Mutations in an antibody Fv designed against ribosomal protein bL21

Target, bacterial large ribosomal subunit protein bL21: MYAIIKTGGKQYRVEENAIIEIEQLSAGKGDEVRLDVMLLGTDEGVKIGTPLVQGAQVIGKVLDHFRGEKINGFTYKSKKNIQRHFGHRQSLSRVKIEKIEVGK

Starting antibody Fv: VH: EVQLVESGAEVKKPGSSVKVSCKASGGSFRDSAISWVRQAPGQGLEWMGRITLNSGFTRYAQKFQGRVTITADESTSTAYMELSSLRSEDTAVYYCARKMYSDDGEDEIYWGQGTTVTVSS VL: QSALTQPASVSGSLGQSVTISCTGTSSDVENLDNVSWYQQHPGKAPNLMIYDDDRASGVSNRFSGSKSGNTASLTISGLQAEDEADYYCSSETKSGNDVFGGGTKLTVL

Predicted structure:
């Protein structure tokens, strides 16, 4: 059984006990989180959300928070007043997928 | 703009309970974690516990386990902290603190103005 | 006693630099990842200054955070009168709780 989840504007294919690295969550280390389910793949078939699969949820546990590798260089900013950020590191959470709940 | 507004000051008798509210505005409430932190007169900050709003998961400092309950109501964007079996040592200012992310991926922590709870006979 | 130890007070003269330490005193806090620093003026709520190695929005570049081993440090350069306040560090423990240091009163001479 697997799920496609959406968090931080990105989608991830997950199975139970997977460890994923996602955009940092506000939850603390060791906390449970719920992740939105876009699609659920079971032995009985595929359920597709509109946009979310009703009754389904993915339960994760935050293992830690960390910074990704630095992104060095200039960001091109045509015609918009956007602040440049040199040496920016992506803030991430490492999450263990504890359970995929199918609902009824 | 993100704001946290706490309920008004309270005077309580020993043995009673107090429930402090923290109404959050701005950003996605569900995507926040809210901590409760207290400060007795002339003392430092003391972490009491946290709620992760998307799951309802709660965590409490051992000192307060069994006396503190942290809850939230998503429909009103309000978190609550209830402390029972009050005693004079619980006289303090009680703060809520909200952790959330900006669109730029930076950590943002916002504090309420504090709620004074006085426990006296 | 707090699991994070801070000096009770520090002082410095206008225009000088000071450093406030925050040391983990138990195995639950011996790795100080994601240390936060807060400033609190009398009668006010705490205000986030540093999260890990980043300054909070609107915070002067006179404030910087660093870490070596189980000790985090807040350095304030170019001391100004308004820097006189209480300063707290905070960290997540291995068990997932948060803890605060005991606080440091900064006096600007």
């Amino acid at each position: 059984m697997y799920a496609i989840i959406k968090t931080g504007g990105k989608q991830y294919r997950v199975e139970e006990n997977a460890i994923i690295e996602i955009e940092q969550l506000s939850a603390g280390k060791g906390d449970e989180v719920r992740l939105d389910v876009m699609l659920l793949g079971t032995d009985e078939g595929v359920k597709i959300g509109t946009p979310l699969v009703q009754g389904a949820q993915v339960i994760g546990k935050v293992l830690d928070h960390f910074r990704g590798e630095k992104i060095n260089g200039f960001t091109y900013k045509s015609k918009k007043n956007i602040q440049r950020h040199f040496g920016h590191r992506q803030s991430l959470s490492r999450v263990k997928i504890e359970k995929i709940e199918v609902g009824k | 703009e993100v704001q946290l507004v706490e309920s008004g000051a309270e005077v309580k008798k020993p043995g009673s309970s107090v429930k402090v509210s923290c109404k959050a505005s701005g950003g996605s409430f569900r995507d926040s974690a809210i901590s409760w932190v207290r400060q007795a007169p002339g003392q430092g900050l003391e972490w009491m516990g946290r709620i992760t709003l998307n799951s309802g998961f709660t965590r409490y400092a051992q000192k307060f386990q069994g006396r503190v309950t942290i809850t939230a109501d998503e429909s009103t964007s309000t978190a609550y902290m209830e402390l029972s079996s009050l005693r004079s040592e619980d006289t303090a200012v009680y703060y809520c603190a909200r952790k959330m992310y900006s669109d730029d991926g930076e950590d943002e922590i916002y504090w309420g103005q504090g709620t004074t709870v006085t426990v006296s006979s | 006693q707090s699991a994070l130890t801070q000096p009770a007070s520090v002082s410095g003269s206008l225009g000088q630099s000071v450093t406030i330490s925050c040391t983990g005193t138990s195995s639950d806090v011996e790795n100080l990842d994601n240390v936060s620093w807060y400033q609190q003026h009398p009668g006010k709520a705490p205000n986030l200054m540093i999260y890990d190695d980043d300054r909070a929005s609107g915070v002067s570049n006179r404030f910087s955070g660093s870490k070596s081993g189980n000790t985090a440090s807040l350095t304030i350069s170019g001391l100004q009168a308004e820097d006189e306040a209480d300063y707290y560090c905070s960290s997540e423990t291995k068990s997932g709780n948060d803890v605060f240091g005991g606080g440091t009163k900064l006096t600007v001479l």

The site centers on target Glu23 to Asp36, where a loop from Gln24 to Lys29 leads into a strand carrying Asp31, Glu32, Val33 and Arg34. Target His65 and Arg67 lie on another strand. Binder residues take the prefix H: for the heavy chain or L: for the light chain, and numbering is sequential along each chain. All structures and binding effects described here are computed predictions, not measurements. Each mutant is compared with its parent, the best design up to that point.

Mutant 1. H:Asp107, in CDR-H3, hydrogen bonds to target Gln24. What happens on mutating H:Asp107 to Met?

Result: Predicted binding is stronger, and this mutant becomes the parent. Methionine gives up the hydrogen bond and rests against target Gln24 and Ser26. Its flexible, uncharged side chain probably fits this loop surface better than a short carboxylate.

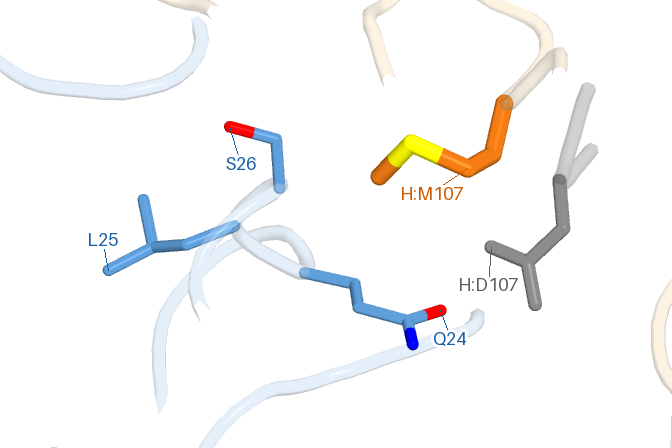
H:Asp107 to Met, with the old side chain in gray, the new one in orange and target Gln24, Leu25 and Ser26 in blue. Each close-up shows one of several predicted models, with close polar atoms joined by dashes; the discussion ignores those that don't recur across predictions.

Mutant 2. H:Asp31, in CDR-H1, makes a backbone hydrogen bond to target Ser26. H:Arg50, in CDR-H2, touches target Gly28 and forms a salt bridge with target Asp31. What is the joint effect of H:Asp31 to Asn and H:Arg50 to Lys?

Result: The pair is disfavored by the calculation and is dropped. Lysine keeps the salt bridge, but asparagine only grazes target Ser26. H:Tyr101 gains a hydrogen bond to target Gln24, while H:Thr52 loses its bond to target Asp31 and H:Met107 loses its packing. This comparison cannot divide the cost between the mutations.

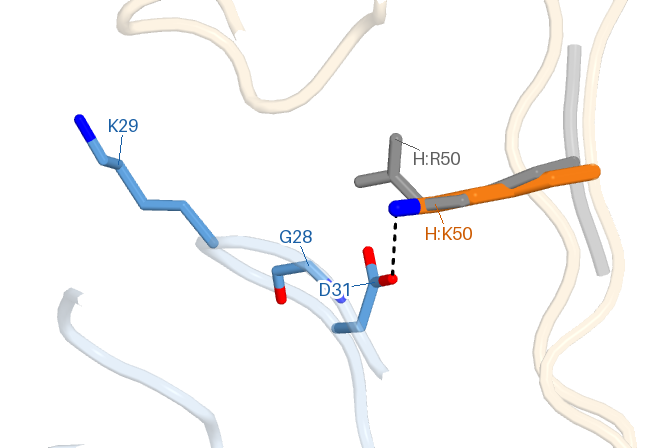
H:Arg50 to Lys, beside target Gly28, Lys29 and Asp31.

Mutant 3. H:Met107 lies against target Gln24 and Ser26. How does H:Met107 to Gln fare?

Result: The mutation is predicted to be tolerated, with no clear gain, so methionine stays. Glutamine makes little contact with target Gln24, and neighboring contacts shift: H:Lys99, for example, gains a backbone hydrogen bond to target Ser26 as H:Ala33 loses one. Gains may offset losses, or the position may simply prefer a longer, neutral side chain to aspartate.

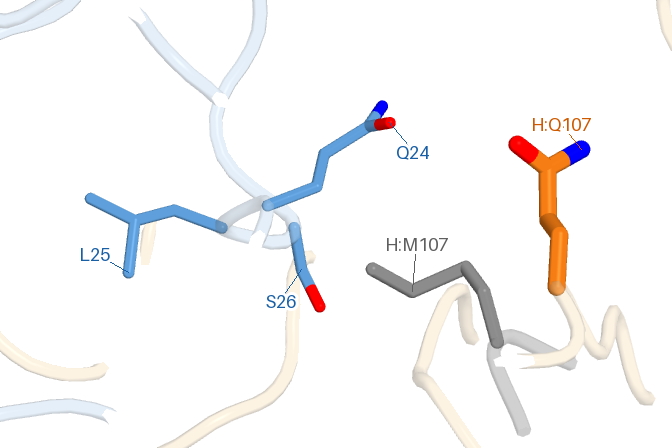
H:Met107 to Gln, with target Gln24, Leu25 and Ser26.

Mutant 4. H:Asn54, in CDR-H2, rests on target Arg34 and hydrogen bonds to its backbone, while H:Met100, in CDR-H3, just brushes target Ser26. What follows from H:Asn54 to Ile together with H:Met100 to Phe?

Result: This mutant scores below the parent and is set aside. Isoleucine contacts target Val33 instead, phenylalanine remains at the margin of target Ser26, and H:Met107 loses contact with that serine. The missing hydrogen bond is a plausible cause, though neither mutation is tested alone.

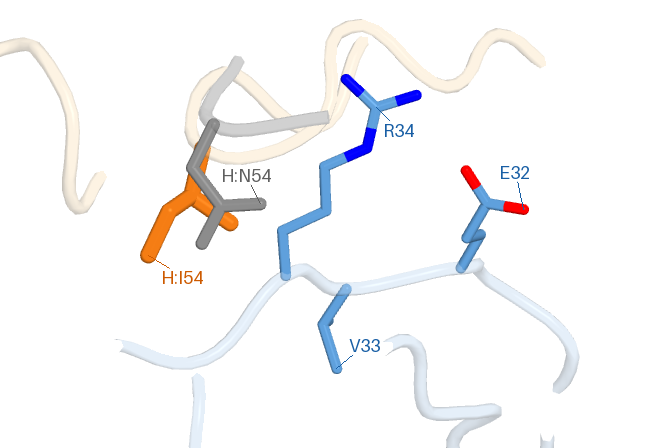
H:Asn54 to Ile, alongside target Glu32, Val33 and Arg34.

Mutant 5. H:Lys99, in CDR-H3, sits against target Ser26. What does H:Lys99 to Arg do?

Result: Predicted binding is about the same, and lysine is retained. Arginine hydrogen bonds to the backbone of target Ser26, but packing is lost between H:Asn54 and target Arg34 and between H:Met107 and target Ser26. These changes may roughly cancel.

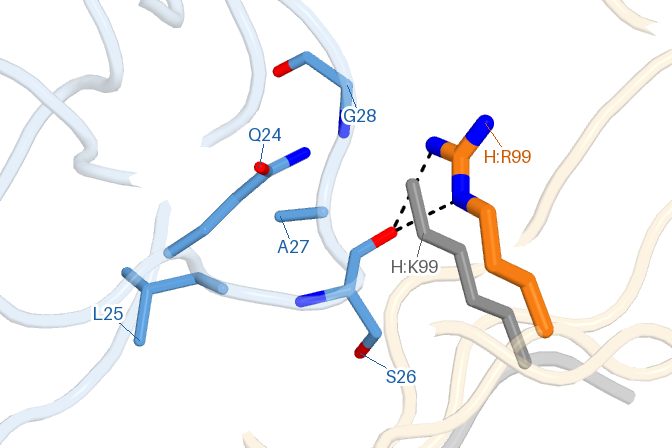
H:Lys99 to Arg, with the target loop from Gln24 to Gly28.

Mutant 6. H:Thr52, in CDR-H2, touches target Ala27 and hydrogen bonds to target Asp31. H:Glu106, in CDR-H3, forms a salt bridge with target Arg84. How does the design respond to H:Thr52 to Val plus H:Glu106 to Lys?

Result: The combination is predicted to be advantageous, and both mutations enter the parent. Valine fits against target Ala27 and Asp31, lysine has no lasting target contact, and H:Arg59 gains a hydrogen bond to the backbone of target Lys29. Valine is shaped like threonine and may pack better here, while the charge reversal may suit the site's acidic residues. Neither can be credited separately.

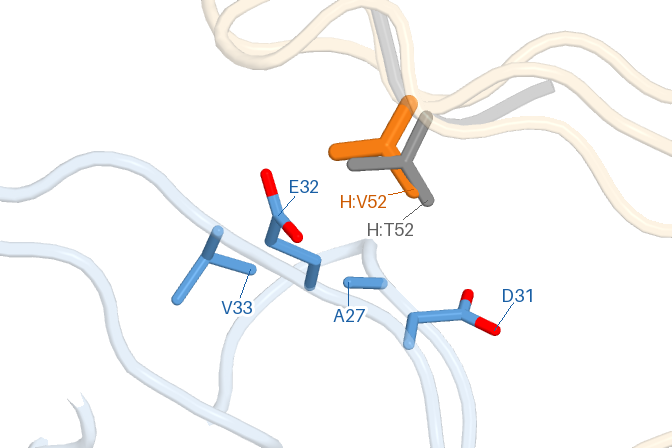
H:Thr52 to Val, with target Ala27, Asp31, Glu32 and Val33.

Mutant 7. H:Lys99 still lies against target Ser26. What is the effect of H:Lys99 to Ser?

Result: By the model, this mutant is less likely to bind, so lysine stays. A backbone hydrogen bond to target Ser26 replaces the packing. Since arginine is tolerated, the position seems to need length, positive charge or both.

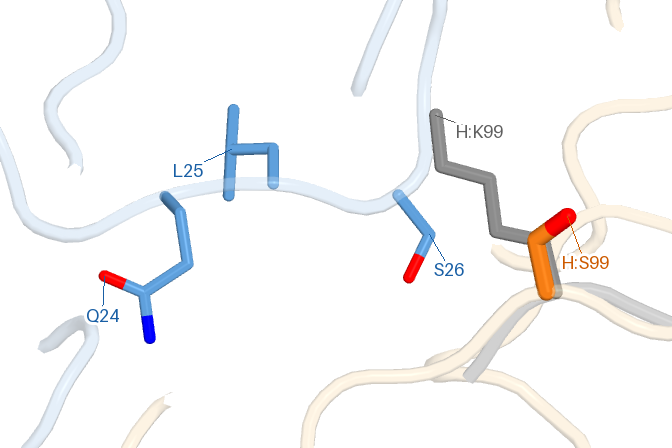
H:Lys99 to Ser, near target Gln24, Leu25 and Ser26.

Mutant 8. L:Asp54, in CDR-L2, forms a salt bridge with target Arg67. How does L:Asp54 to Thr compare?

Result: It scores about level with the parent and is not adopted. Threonine makes no persistent target contact. The bridge apparently adds little, perhaps because water competes for the charges.

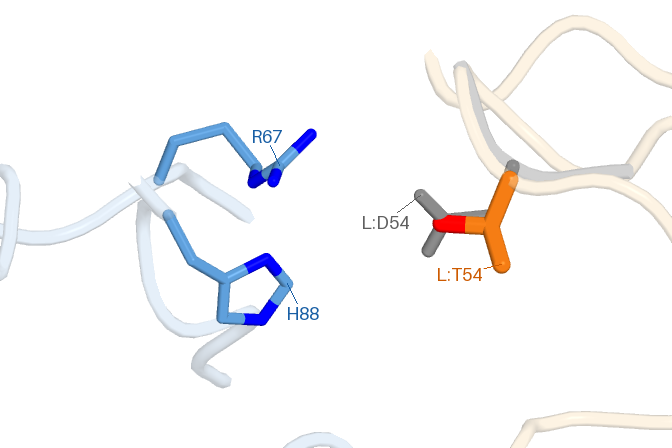
L:Asp54 to Thr, with target Arg67 and His88.

Mutant 9. H:Arg50 pairs with the carboxylate of target Asp31. What does H:Arg50 to Lys do by itself?

Result: Predicted binding is weaker, and arginine is kept. The salt bridge survives, but H:Arg59 loses its hydrogen bond to the backbone of target Lys29, and L:Glu92 no longer packs against target Gly28 and Lys29. Arginine's broad guanidinium group may support a geometry that charge alone cannot, which could also help explain Mutant 2.

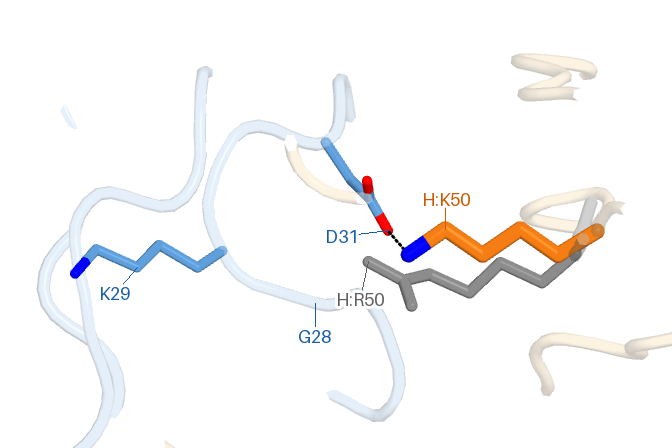
H:Arg50 to Lys, shown with target Gly28, Lys29 and Asp31.

Mutant 10. H:Asn54 hydrogen bonds to target Arg34 through both its backbone and its side chain. What happens with H:Asn54 to Tyr?

Result: The mutation is predicted to be severely damaging and is discarded. Tyrosine loses these bonds and scarcely reaches target Arg34. Like isoleucine, it lacks the small amide that appears to suit the target backbone here, and its ring may also be too bulky.

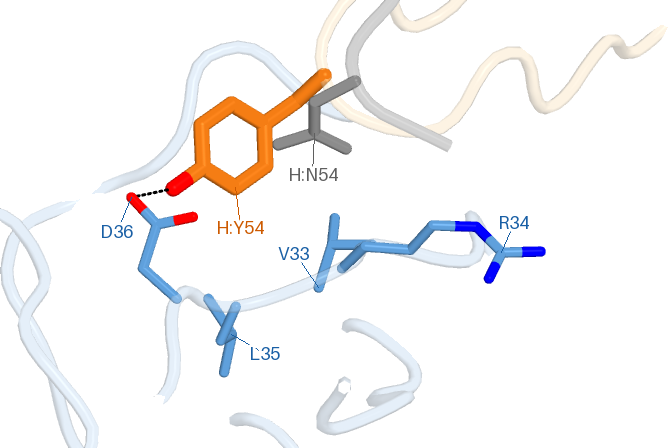
H:Asn54 to Tyr, beside target Val33, Arg34, Leu35 and Asp36.

Mutant 11. In the parent, H:Arg50 makes its salt bridge to target Asp31. How does H:Arg50 to Phe fare?

Result: It scores far below the parent, which is retained. The calculation cannot place this antibody reliably, so its contacts are unknown. An aromatic ring cannot form the salt bridge, a likely reason for the drop.

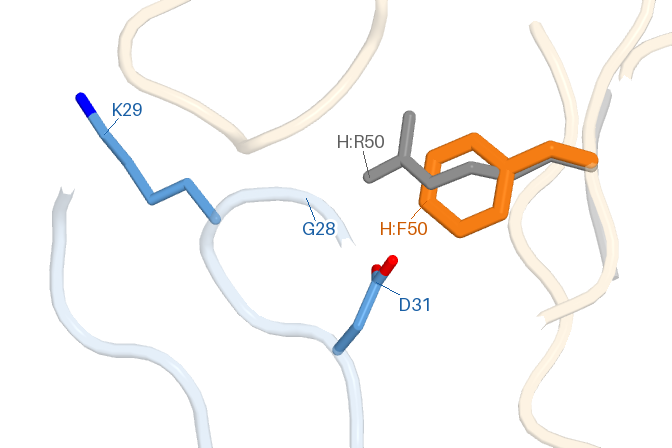
H:Arg50 to Phe, overlaid on the parent's pose with target Gly28, Lys29 and Asp31.

Mutant 12. Starting from the same pairing with target Asp31, what does H:Arg50 to Glu do?

Result: Predicted binding is far weaker, and the parent stands. Again no dependable bound structure emerges. Glutamate would probably face target Asp31, turning attraction into repulsion.

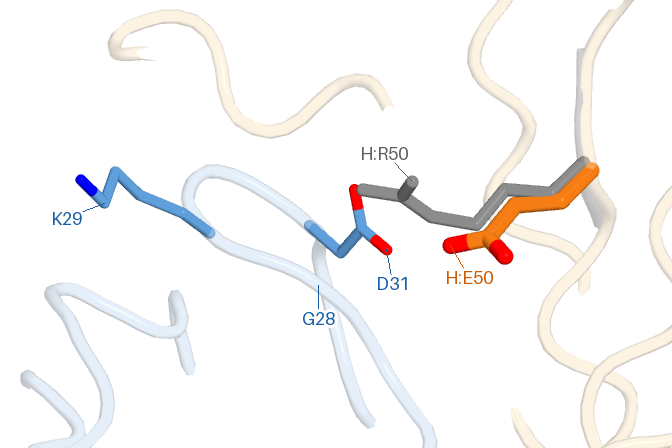
H:Arg50 to Glu, overlaid on the parent's pose with target Gly28, Lys29 and Asp31.

Mutant 13. L:Thr93, in CDR-L3, makes glancing contact with target Lys29. What follows from L:Thr93 to Ala?

Result: The calculation has no clear preference, so threonine stays. Alanine touches target Lys29 just as lightly, suggesting that this side chain contributes little.

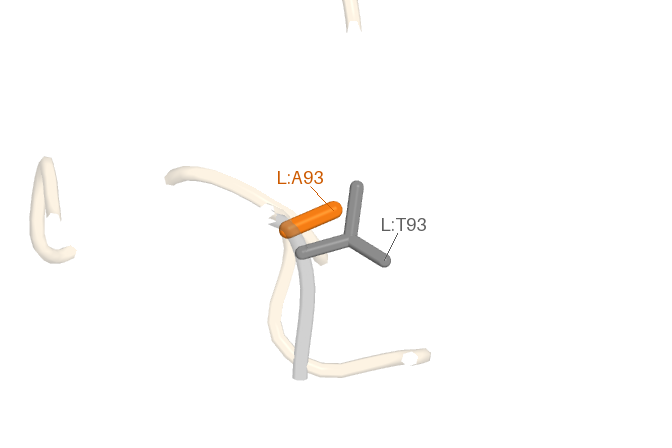
L:Thr93 to Ala, with no target residue near enough to be drawn.

Mutant 14. H:Gly105, in CDR-H3, has no stable contact with the target. What is the effect of H:Gly105 to Leu?

Result: The mutation is predicted to be tolerated but brings no gain and is not carried forward. Leucine finds no steady partner either, so its added nonpolar surface probably goes unused.

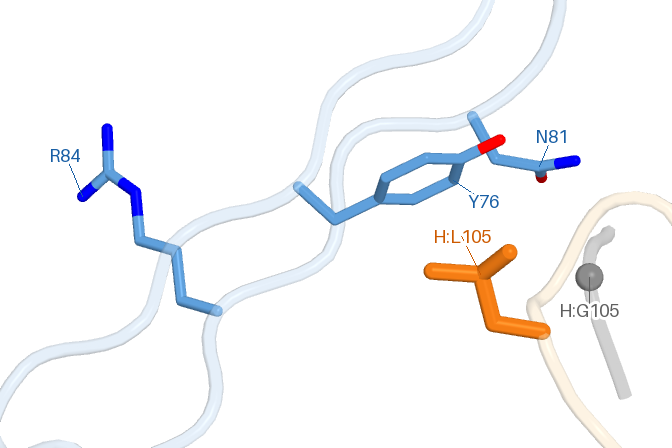
H:Gly105 to Leu, with target Tyr76, Asn81 and Arg84.

Mutant 15. H:Tyr101, in CDR-H3, leans on target Gln24. How does H:Tyr101 to Lys compare?

Result: It is favored by the calculation and becomes the parent. Lysine exchanges that packing for a salt bridge with target Glu23. Its reach and positive charge likely let it use an acidic partner that tyrosine leaves unengaged.

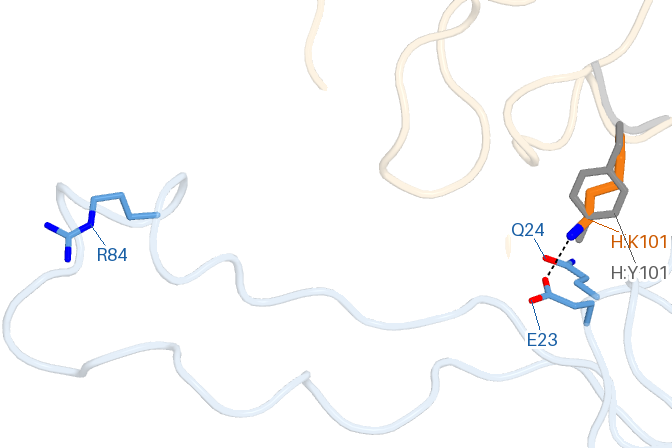
H:Tyr101 to Lys, with target Glu23, Gln24 and Arg84.

The best design overall carries H:Thr52 to Val, H:Tyr101 to Lys, H:Glu106 to Lys and H:Asp107 to Met. Its predicted binding is far stronger than that of the starting Fv, and its interface is modelled with confidence.

Final antibody Fv: VH: EVQLVESGAEVKKPGSSVKVSCKASGGSFRDSAISWVRQAPGQGLEWMGRIVLNSGFTRYAQKFQGRVTITADESTSTAYMELSSLRSEDTAVYYCARKMKSDDGKMEIYWGQGTTVTVSS VL: QSALTQPASVSGSLGQSVTISCTGTSSDVENLDNVSWYQQHPGKAPNLMIYDDDRASGVSNRFSGSKSGNTASLTISGLQAEDEADYYCSSETKSGNDVFGGGTKLTVL

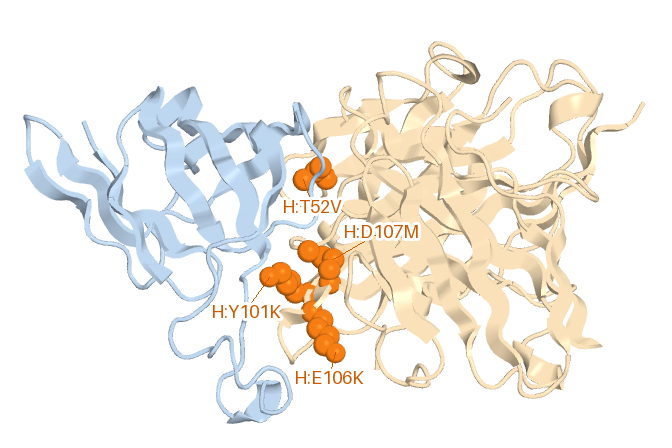
The whole final complex, with the target in pale blue, the binder in pale orange and side chains that differ from the start as orange spheres.

The predictions favor a binder whose CDR-H2 holds the target strand from Asp31 to Arg34. That calls for H:Arg50 against target Asp31 and the small amide of H:Asn54 against the backbone of target Arg34. In the model, H:Arg59 also pairs with target Asp31, H:Ser55 and H:Phe57 line the strand, and H:Ala33 and L:Glu92 meet the preceding loop, though none of these is varied here.

In CDR-H3, the predictions favor a long, basic side chain at H:99 by target Ser26, lysine at H:101 for target Glu23, and a neutral methionine or glutamine at H:107 near target Gln24. H:Val52 and H:Lys106 are supported only as a pair. The mutations tried at L:Asp54, L:Thr93 and H:Gly105 make little predicted difference. The calculations argue against shortening H:Lys99 to serine, putting a bulky ring in place of H:Asn54, or replacing H:Arg50, even with lysine and especially with phenylalanine or glutamate.